# Side-chain changes in a minibinder for a bacterial N-acetyltransferase

The target is a bacterial N-acetyltransferase: MSANNYHRITFTRLSKIPPNAIIDLMNDPAVRRHLPLAQDEFGYVECDRFVAIKERMWEERGLGPWAFVLDDEFIGWGGLQPEGDDVDLGLVLNQKYWGAGPALYRRILKHAFEELCVDSVTALLPPSRKRVAALRRLGFHKDGEIVIQDQRFIRYRLIRSEVTQSVIR

The starting minibinder is: SESEAAEELVALLFEFAAPNLTEQERENFKANLEIYKEFAALEGEEIDLDTPFFFYDNFGDYLSDEELERLEEEMDEILEEYRNQ

Predicted structure:
């Protein structure tokens, strides 16, 4: 490749991310409006607990969220997490880096279907997520609702055989 | 082309959203388009419709229901033109 700049998102673990970066993201109003399970204050204690829970998920289930790093900057976290018998997709991105979302979705979904070989992937979204055009372009369909800690989530599901051209690209 | 439709949709979304965004949020919007273009280029591609729909899902939070309805009508017009090419 001649003189072009390359941008690459590194997938790492939340335990490798400075706590202040996580705290800043989780307190961003653009992020918080769609995190109904995020409680009142997200400080250092909450951050330590959050990271410990996610790292324990990796230890116990062999699967958990990634931290996304672009040019040495923590831009968000997410990926695939176990949810009951389902493998659940989620992304929490800094607004400055929402443009990385489609690339992340495709990379994560290819991992799910090609490496984990799952039959489907879910996405649990709060009702505050009124627009889901990106998920529908990927092939997700509405698949009921669930309640977690007294908060309602709409479940979307992508079945392997229904993967759309957006994912294949 | 799909990339031309995508650029047009992003520009339309910005036109509707910008009056309701802070200066920082407007800067974030513009930076996001450049980030998406960079990732598409890494795959040897131009931008596609994933970008405007991802932006619509997220930046739509800043629009009233009435603004969203008008935006959606104009988005449909652009998409119809694209499909008829």
């Amino acid at each position: 490749m001649s003189a072009n700049n390359y941008h690459r998102i590194t997938f790492t673990r939340l335990s490798k991310i400075p706590p202040n970066a996580i705290i800043d993201l989780m307190n961003d109003p653009a992020v918080r409006r769609h995190l109904p399970l995020a409680q009142d204050e997200f400080g250092y204690v909450e951050c330590d607990r959050f990271v410990a829970i996610k790292e324990r998920m990796w230890e116990e289930r062999g699967l958990g969220p990634w931290a996304f790093v672009l040019d040495d900057e923590f831009i968000g976290w997410g990926g695939l997490q176990p949810e009951g018998d389902d493998v659940d997709l989620g992304l929490v991105l800094n607004q400055k880096y929402w443009g990385a979302g489609p690339a992340l979705y495709r990379r994560i979904l290819k991992h799910a279907f090609e490496e984990l070989c799952v039959d489907s992937v879910t996405a649990l979204l709060p009702p505050s997520r009124k627009r889901v055009a990106a998920l529908r372009r990927l092939g997700f369909h509405k698949d009921g609702e669930i309640v977690i800690q007294d908060q309602r989530f709409i479940r979307y599901r992508l079945i392997r055989s229904e993967v759309t051209q957006s994912v294949i690209r | 082309s799909e990339s031309e439709a995508a650029e047009e949709l992003v520009a339309l979304l910005f036109e509707f959203a910008a009056p309701n965004l802070t200066e920082q949020e407007r800067e974030n919007f513009k930076a996001n388009l450049e980030i998406y273009k960079e990732f598409a280029a890494l795959e040897g591609e131009e931008i596609d419709l994933d970008t405007p729909f991802f932006f619509y899902d997220n930046f739509g939070d800043y629009l009233s229901d009435e603004e969203l309805e008008r935006l959606e009508e104009e988005m449909d017009e652009i998409l119809e033109e694209y499909r008829n090419q």

Nothing here is measured in a laboratory: the structures and the effect of each change are computed predictions.

## D61->Y

How does the D61->Y variant fare against the reference, the best design so far, which is at first the starting binder?

It is predicted to fare about equally. On binder helix 3, D61 forms salt bridges with target R33 and R131 and a hydrogen bond with H34. Tyrosine lies against all three and hydrogen-bonds to target R129. The added packing may offset the lost charge pairs. The reference keeps D61.

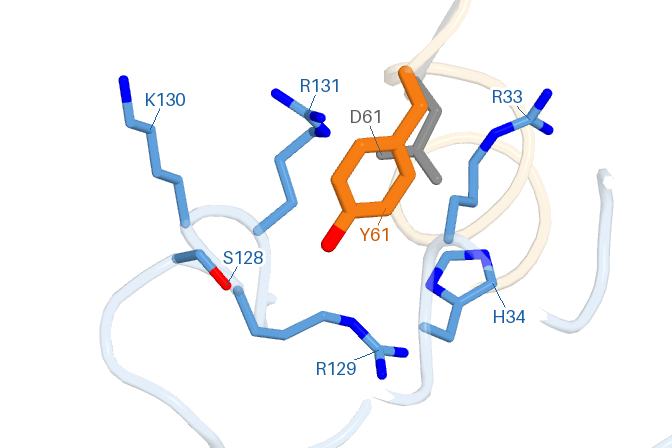
D61->Y near target R33, H34, R129 and R131, with the old side chain gray, the new one orange and target residues blue. The close-ups each come from a single predicted structure, whose polar contacts are dashed; a bond that most other predictions lack is treated as absent in the text.

## N32->E

What does N32->E do to complex formation?

Complex formation is predicted to be strongly disfavored. N32, on binder helix 2, hydrogen-bonds to the backbone of target Q95, W98 and G99. Glutamate bonds to the backbone of Y97, W98 and G99 instead, and binder N28 loses its own bond to target Q95. Asparagine can both donate and accept hydrogen bonds, so a longer side chain that only accepts them probably suits this backbone poorly. N32 stays.

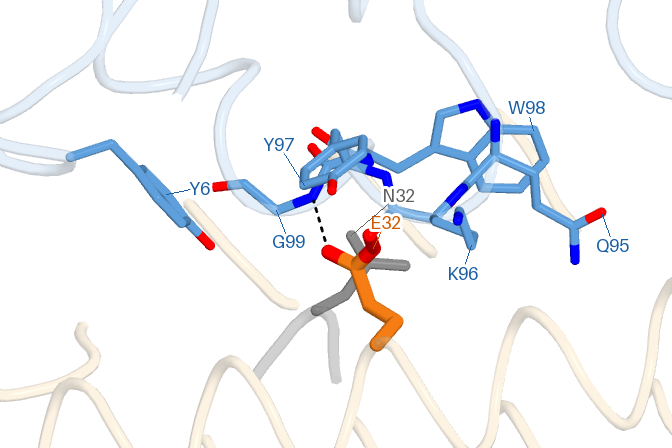
N32->E beside target Q95, K96, Y97, W98 and G99.

## N32->H

Is N32->H likely to make the binder stickier?

No, it is predicted to be far less sticky. Histidine rests against target K96 and W98 but keeps only the backbone bond to Q95, and binder N28 again loses its hydrogen bond. The ring seems unable to match the fit of the small amide, so the change is dropped.

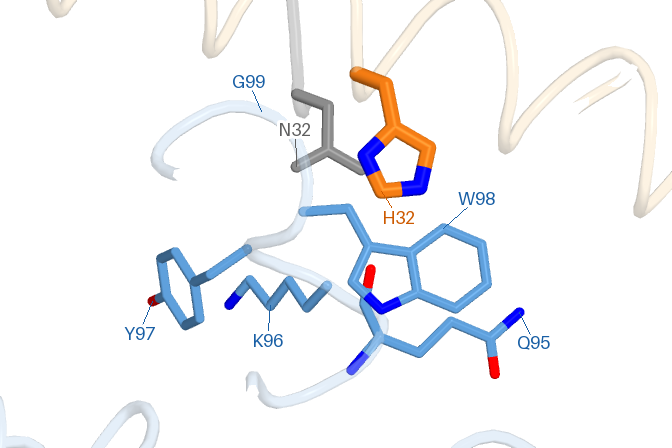
N32->H beside the target stretch from Q95 to G99.

## D50->T

True or false: would the D50->T variant outperform the reference?

False, the two are predicted to tie. D50, on binder helix 3, pairs with target R106 and R137. Threonine gives up these salt bridges and touches target P102, while binder E43 gains hydrogen bonds to target Y6 and H7. The charge appears dispensable here, though the new contacts may compensate. The reference is unchanged.

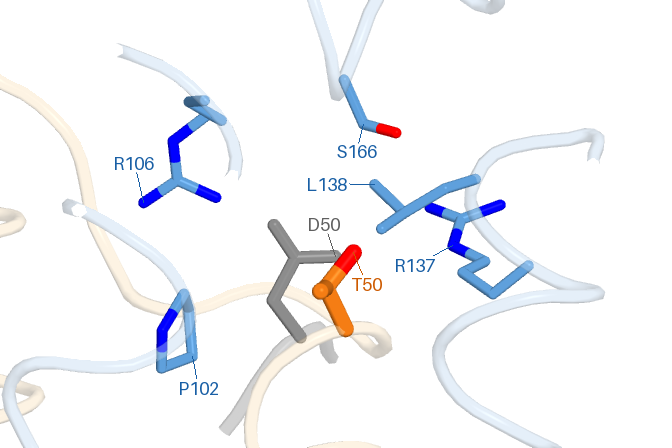
D50->T with target P102, R106 and R137.

## F54->P

Is the F54->P variant worse at binding than the reference?

No, their predicted binding is comparable. F54, on binder helix 3, nestles among target W98, G101, P102, Y105 and A134, whereas proline reaches only A134. Losing so much packing, with a residue that tends to disrupt helices, would ordinarily be costly, and the contacts do not explain the tie. F54 is retained.

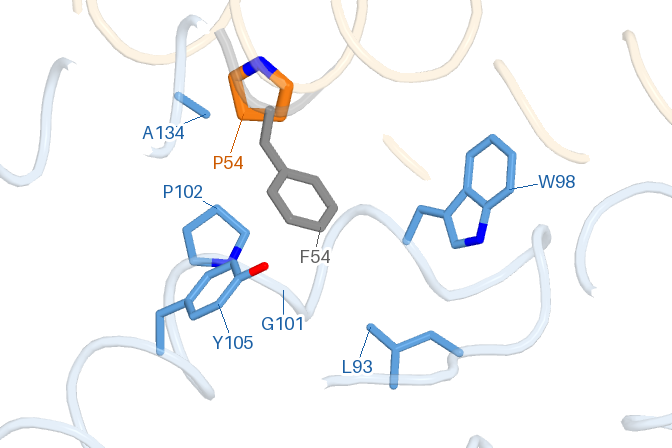
F54->P among target W98, G101, P102, Y105 and A134.

## N58->Y

How does the N58->Y variant compare with the reference?

It is expected to do about as well. N58, on binder helix 3, touches target W98 and hydrogen-bonds to R129. Tyrosine keeps only the W98 contact. Small gains elsewhere, including binder F55 meeting target W98, may balance the losses. The change is not kept.

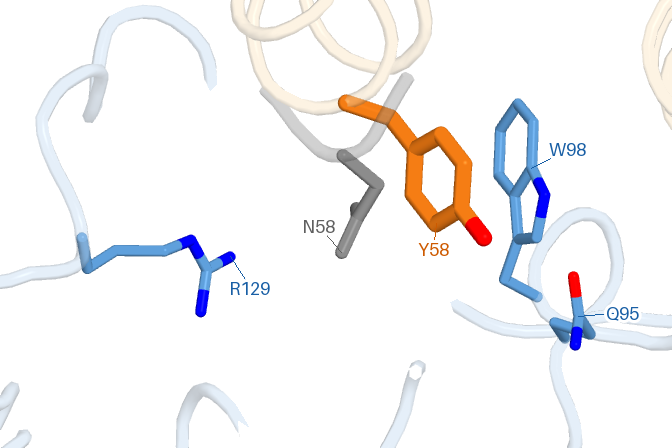
N58->Y near target Q95, W98 and R129.

## D50->P

What effect does D50->P have on complex formation?

Complex formation is predicted to be disfavored. Proline loses both salt bridges and only grazes target R137. Threonine loses them too without a penalty, so the likelier cause is proline itself, which constrains the backbone of binder helix 3 and brings no new contacts in return. D50 stays.

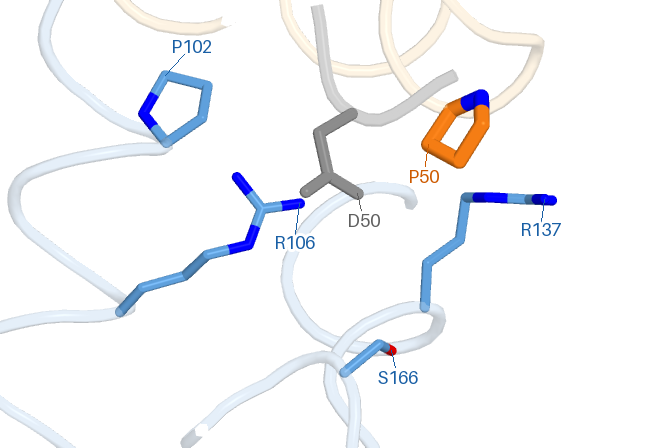
D50->P with target P102, R106 and R137.

## L42->V

Is L42->V likely to make the binder hold the target more tightly?

No, predicted binding is essentially unchanged. Leucine and valine both lean on target H7 from binder helix 2, suggesting that a shorter side chain is enough for this contact. The reference keeps L42.

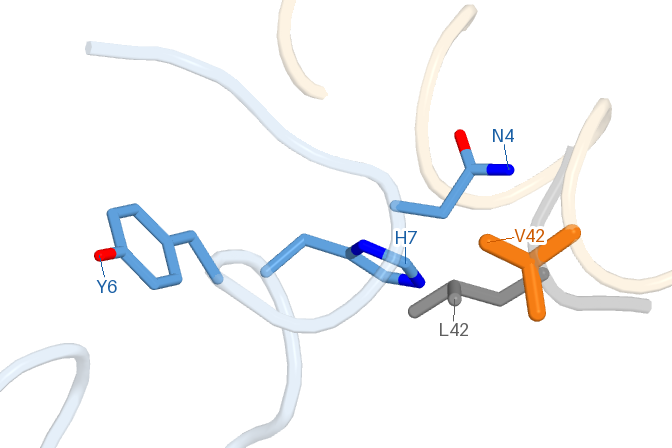
L42->V near target N4, Y6 and H7.

## D50->S

True or false: would the D50->S variant bind better than the reference?

False, the prediction is a tie. Serine touches target R137 but cannot form the salt bridges to R106 and R137. As with threonine, a small, neutral, polar residue seems able to stand in for aspartate. The reference stays as it is.

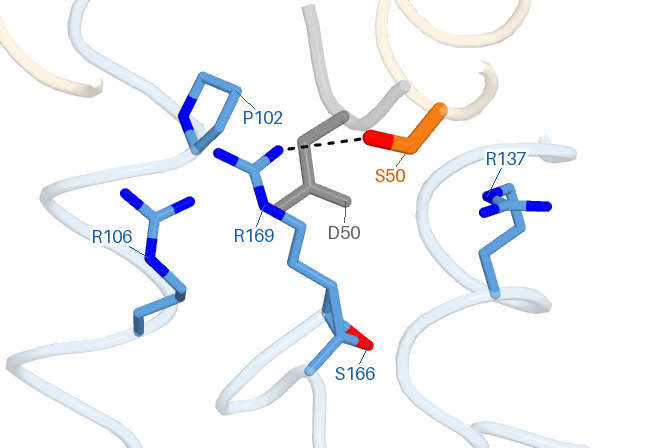
D50->S with target P102, R106, R137 and S166.

## D61->Q

Does the D61->Q variant bind less well than the reference?

No, they are computed to be comparable. Glutamine remains against target R33 but loses the salt bridges and the bond to H34. Binder Y56 and D57 also lose their backbone hydrogen bonds to target R131. Since two neutral replacements tie, the charge at binder position 61 looks optional. The change is set aside.

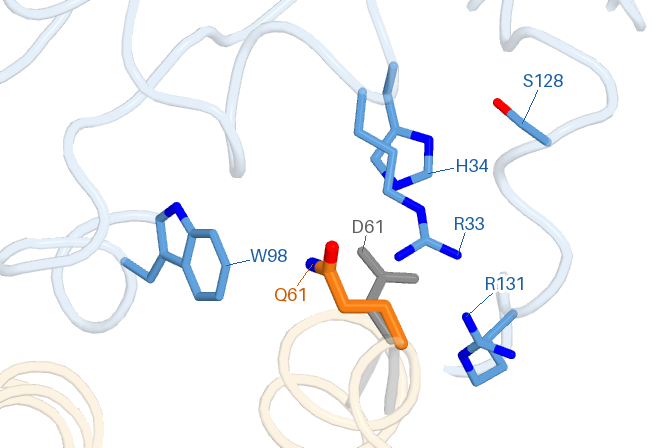
D61->Q near target R33, H34 and R131.

## E38->L

How does the E38->L variant fare against the target?

It is predicted to fare much like the reference. E38, on binder helix 2, both touches and hydrogen-bonds to target H7. Leucine keeps the touch without the bond, which suggests that this bond adds little. E38 remains.

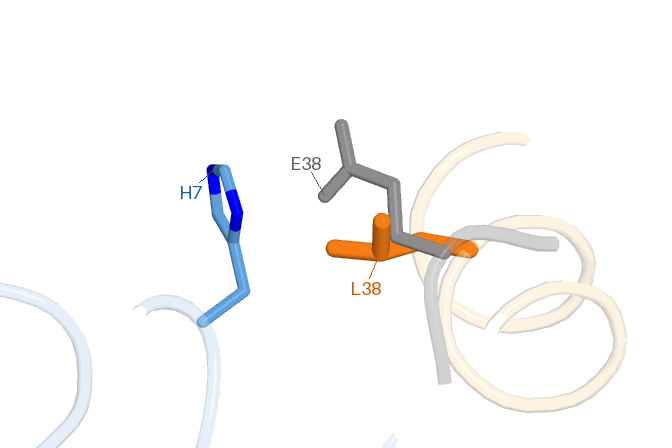
E38->L beside target H7.

## L42->M

What happens to complex formation with L42->M?

It is predicted to be unaffected. The flexible methionine keeps leucine's contact with target H7 and extends to R8. Extra reach along this target loop apparently earns nothing, and L42 stays.

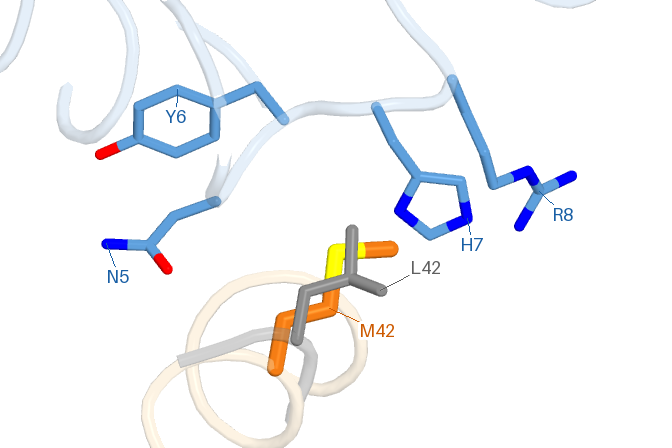
L42->M along target N5, Y6, H7 and R8.

## E2->R

Is E2->R likely to give a stickier binder?

No, stickiness is expected to stay about the same. E2, on binder helix 1, forms a salt bridge with R169, the last residue of the target chain. Arginine finds no lasting partner. Chain ends are often mobile, which may make this pair cheap to lose. The reference keeps E2.

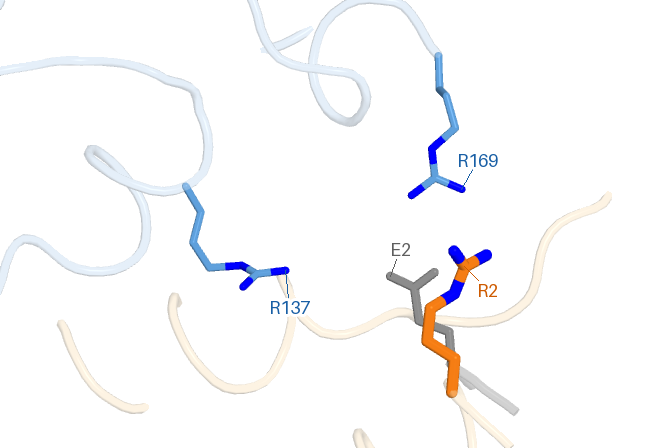
E2->R with target R137 and R169.

## F55->R

True or false: would the F55->R variant outperform the reference?

False, it is predicted to underperform. Neither side chain makes a steady target contact from this spot on binder helix 3, but the binder shifts on the target. Binder F53 leaves target A133 and R137, and binder D50 loses target R106, although binder D61 gains a salt bridge with target R129. Phenylalanine may support the binder's own packing in a way a charged residue cannot. F55 stays.

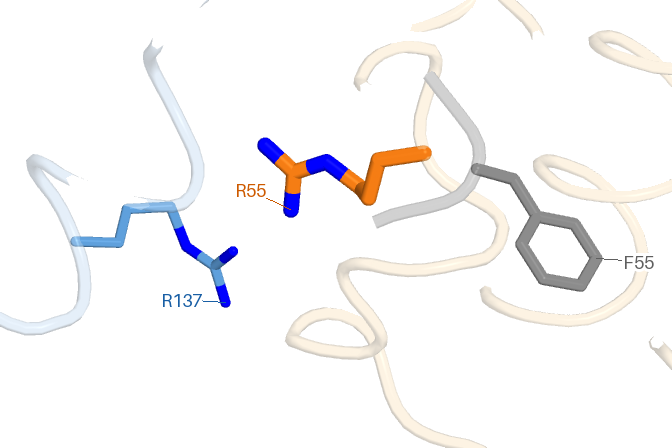
F55->R near target R137, with the old binder laid onto the new pose.

## L42->N

Is the L42->N variant a worse binder than the reference?

No, the two are predicted to be comparable. Where leucine rests on target H7, asparagine only brushes Y6 and H7. With valine and methionine also tying, binder position 42 appears to contribute little. The change is not carried forward.

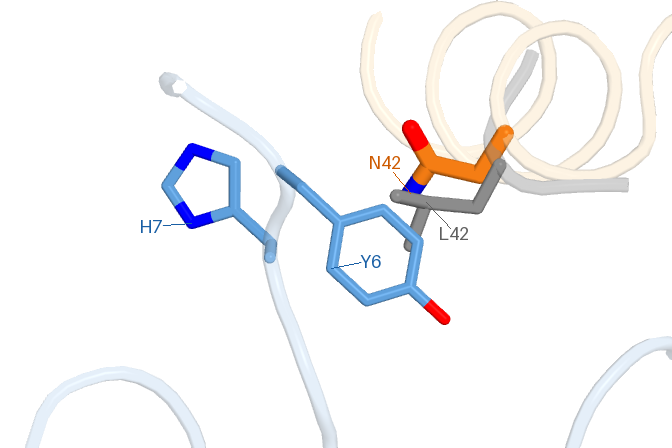
L42->N near target Y6 and H7.

## E45->R

How does the E45->R variant fare next to the reference?

It is predicted to fare about equally. E45, in the loop between binder helices 2 and 3, pairs with target R169. Arginine still touches R169 but puts positive charge near it and target R106. Solvent and flexibility may soften the repulsion. The reference keeps E45.

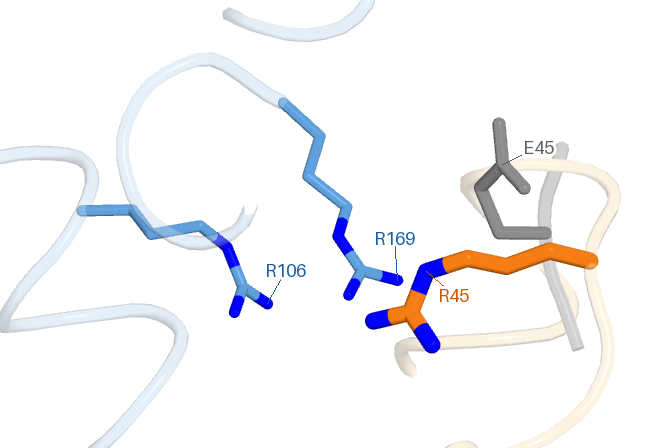
E45->R with target R106 and R169.

## F59->W

What does F59->W do to complex formation?

Complex formation is predicted to be favored. On binder helix 3, tryptophan lies against target Q95 and W98, just as phenylalanine does. Binder N32 meanwhile exchanges its bonds to the backbone of target W98 and G99 for one to K96. The broader ring may cover this patch more fully, though the contacts alone do not establish why it helps. This variant becomes the reference.

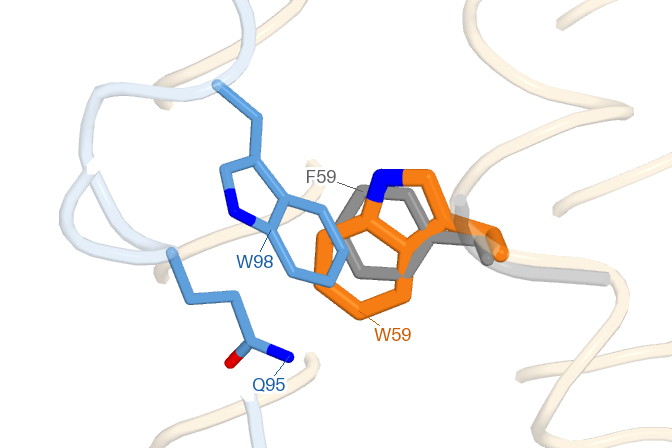
F59->W beside target Q95 and W98.

## Y36->A

Is Y36->A likely to make the reference, now carrying W59, stickier?

Yes, it is predicted to be stickier. Y36, on binder helix 2, sits against target G99 and P102, while alanine touches only G99. Binder E2 and L49 gain contacts with target R137 and binder L42 with target H7, as binder D50 loses a hydrogen bond to target S166. Removing the bulky ring may let the binder settle more comfortably against the target helix. The change is kept.

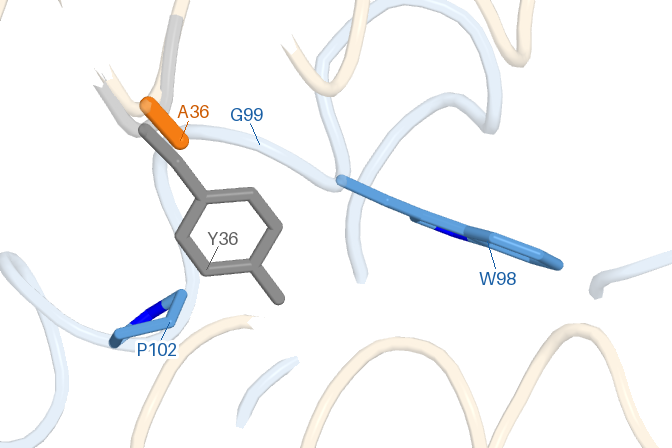
Y36->A near target W98, G99 and P102.

## The design with F59->W and Y36->A

The best design overall carries F59->W and Y36->A. It is predicted to bind far better than the starting binder, and its interface is modelled with confidence.

Its sequence is: SESEAAEELVALLFEFAAPNLTEQERENFKANLEIAKEFAALEGEEIDLDTPFFFYDNWGDYLSDEELERLEEEMDEILEEYRNQ

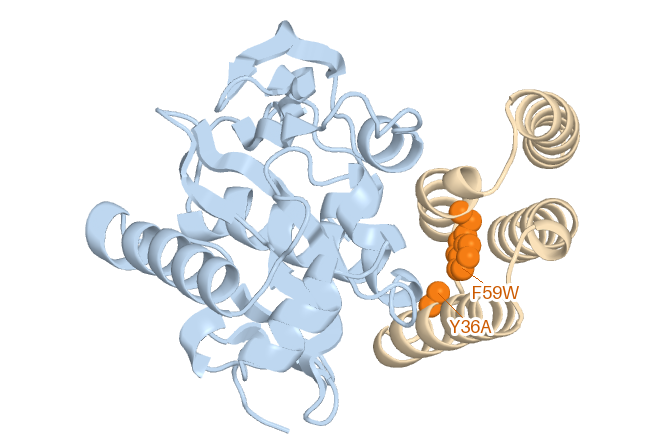
The whole final complex, with the target pale blue, the binder pale orange and the changed side chains, A36 and W59, as orange spheres.

## What this target wants from a binder

The predictions respond most to the fit around target Q95 to P102. They favor asparagine at binder position 32 to hydrogen-bond with the target backbone, tryptophan over phenylalanine at 59 against target Q95 and W98, and, with W59 present, a small alanine over tyrosine at 36 opposite target G99.

In the final model, binder I35 and F39 add nonpolar packing around target A100, while binder F53, Y56 and D57 engage the target stretch from R131 to R137. No variant tests these positions. Binder F54 packs broadly, yet proline ties with it, so its importance is uncertain.

Although the target presents many arginines, the predictions tolerate losing the acidic side chain at binder position 2, 38, 45, 50 or 61, one at a time, and accept several residues at 42. They favor keeping phenylalanine at 55 and a small polar or acidic residue at 50. The changes they weigh against are proline at 50, arginine at 55 and, most strongly, glutamate or histidine at 32.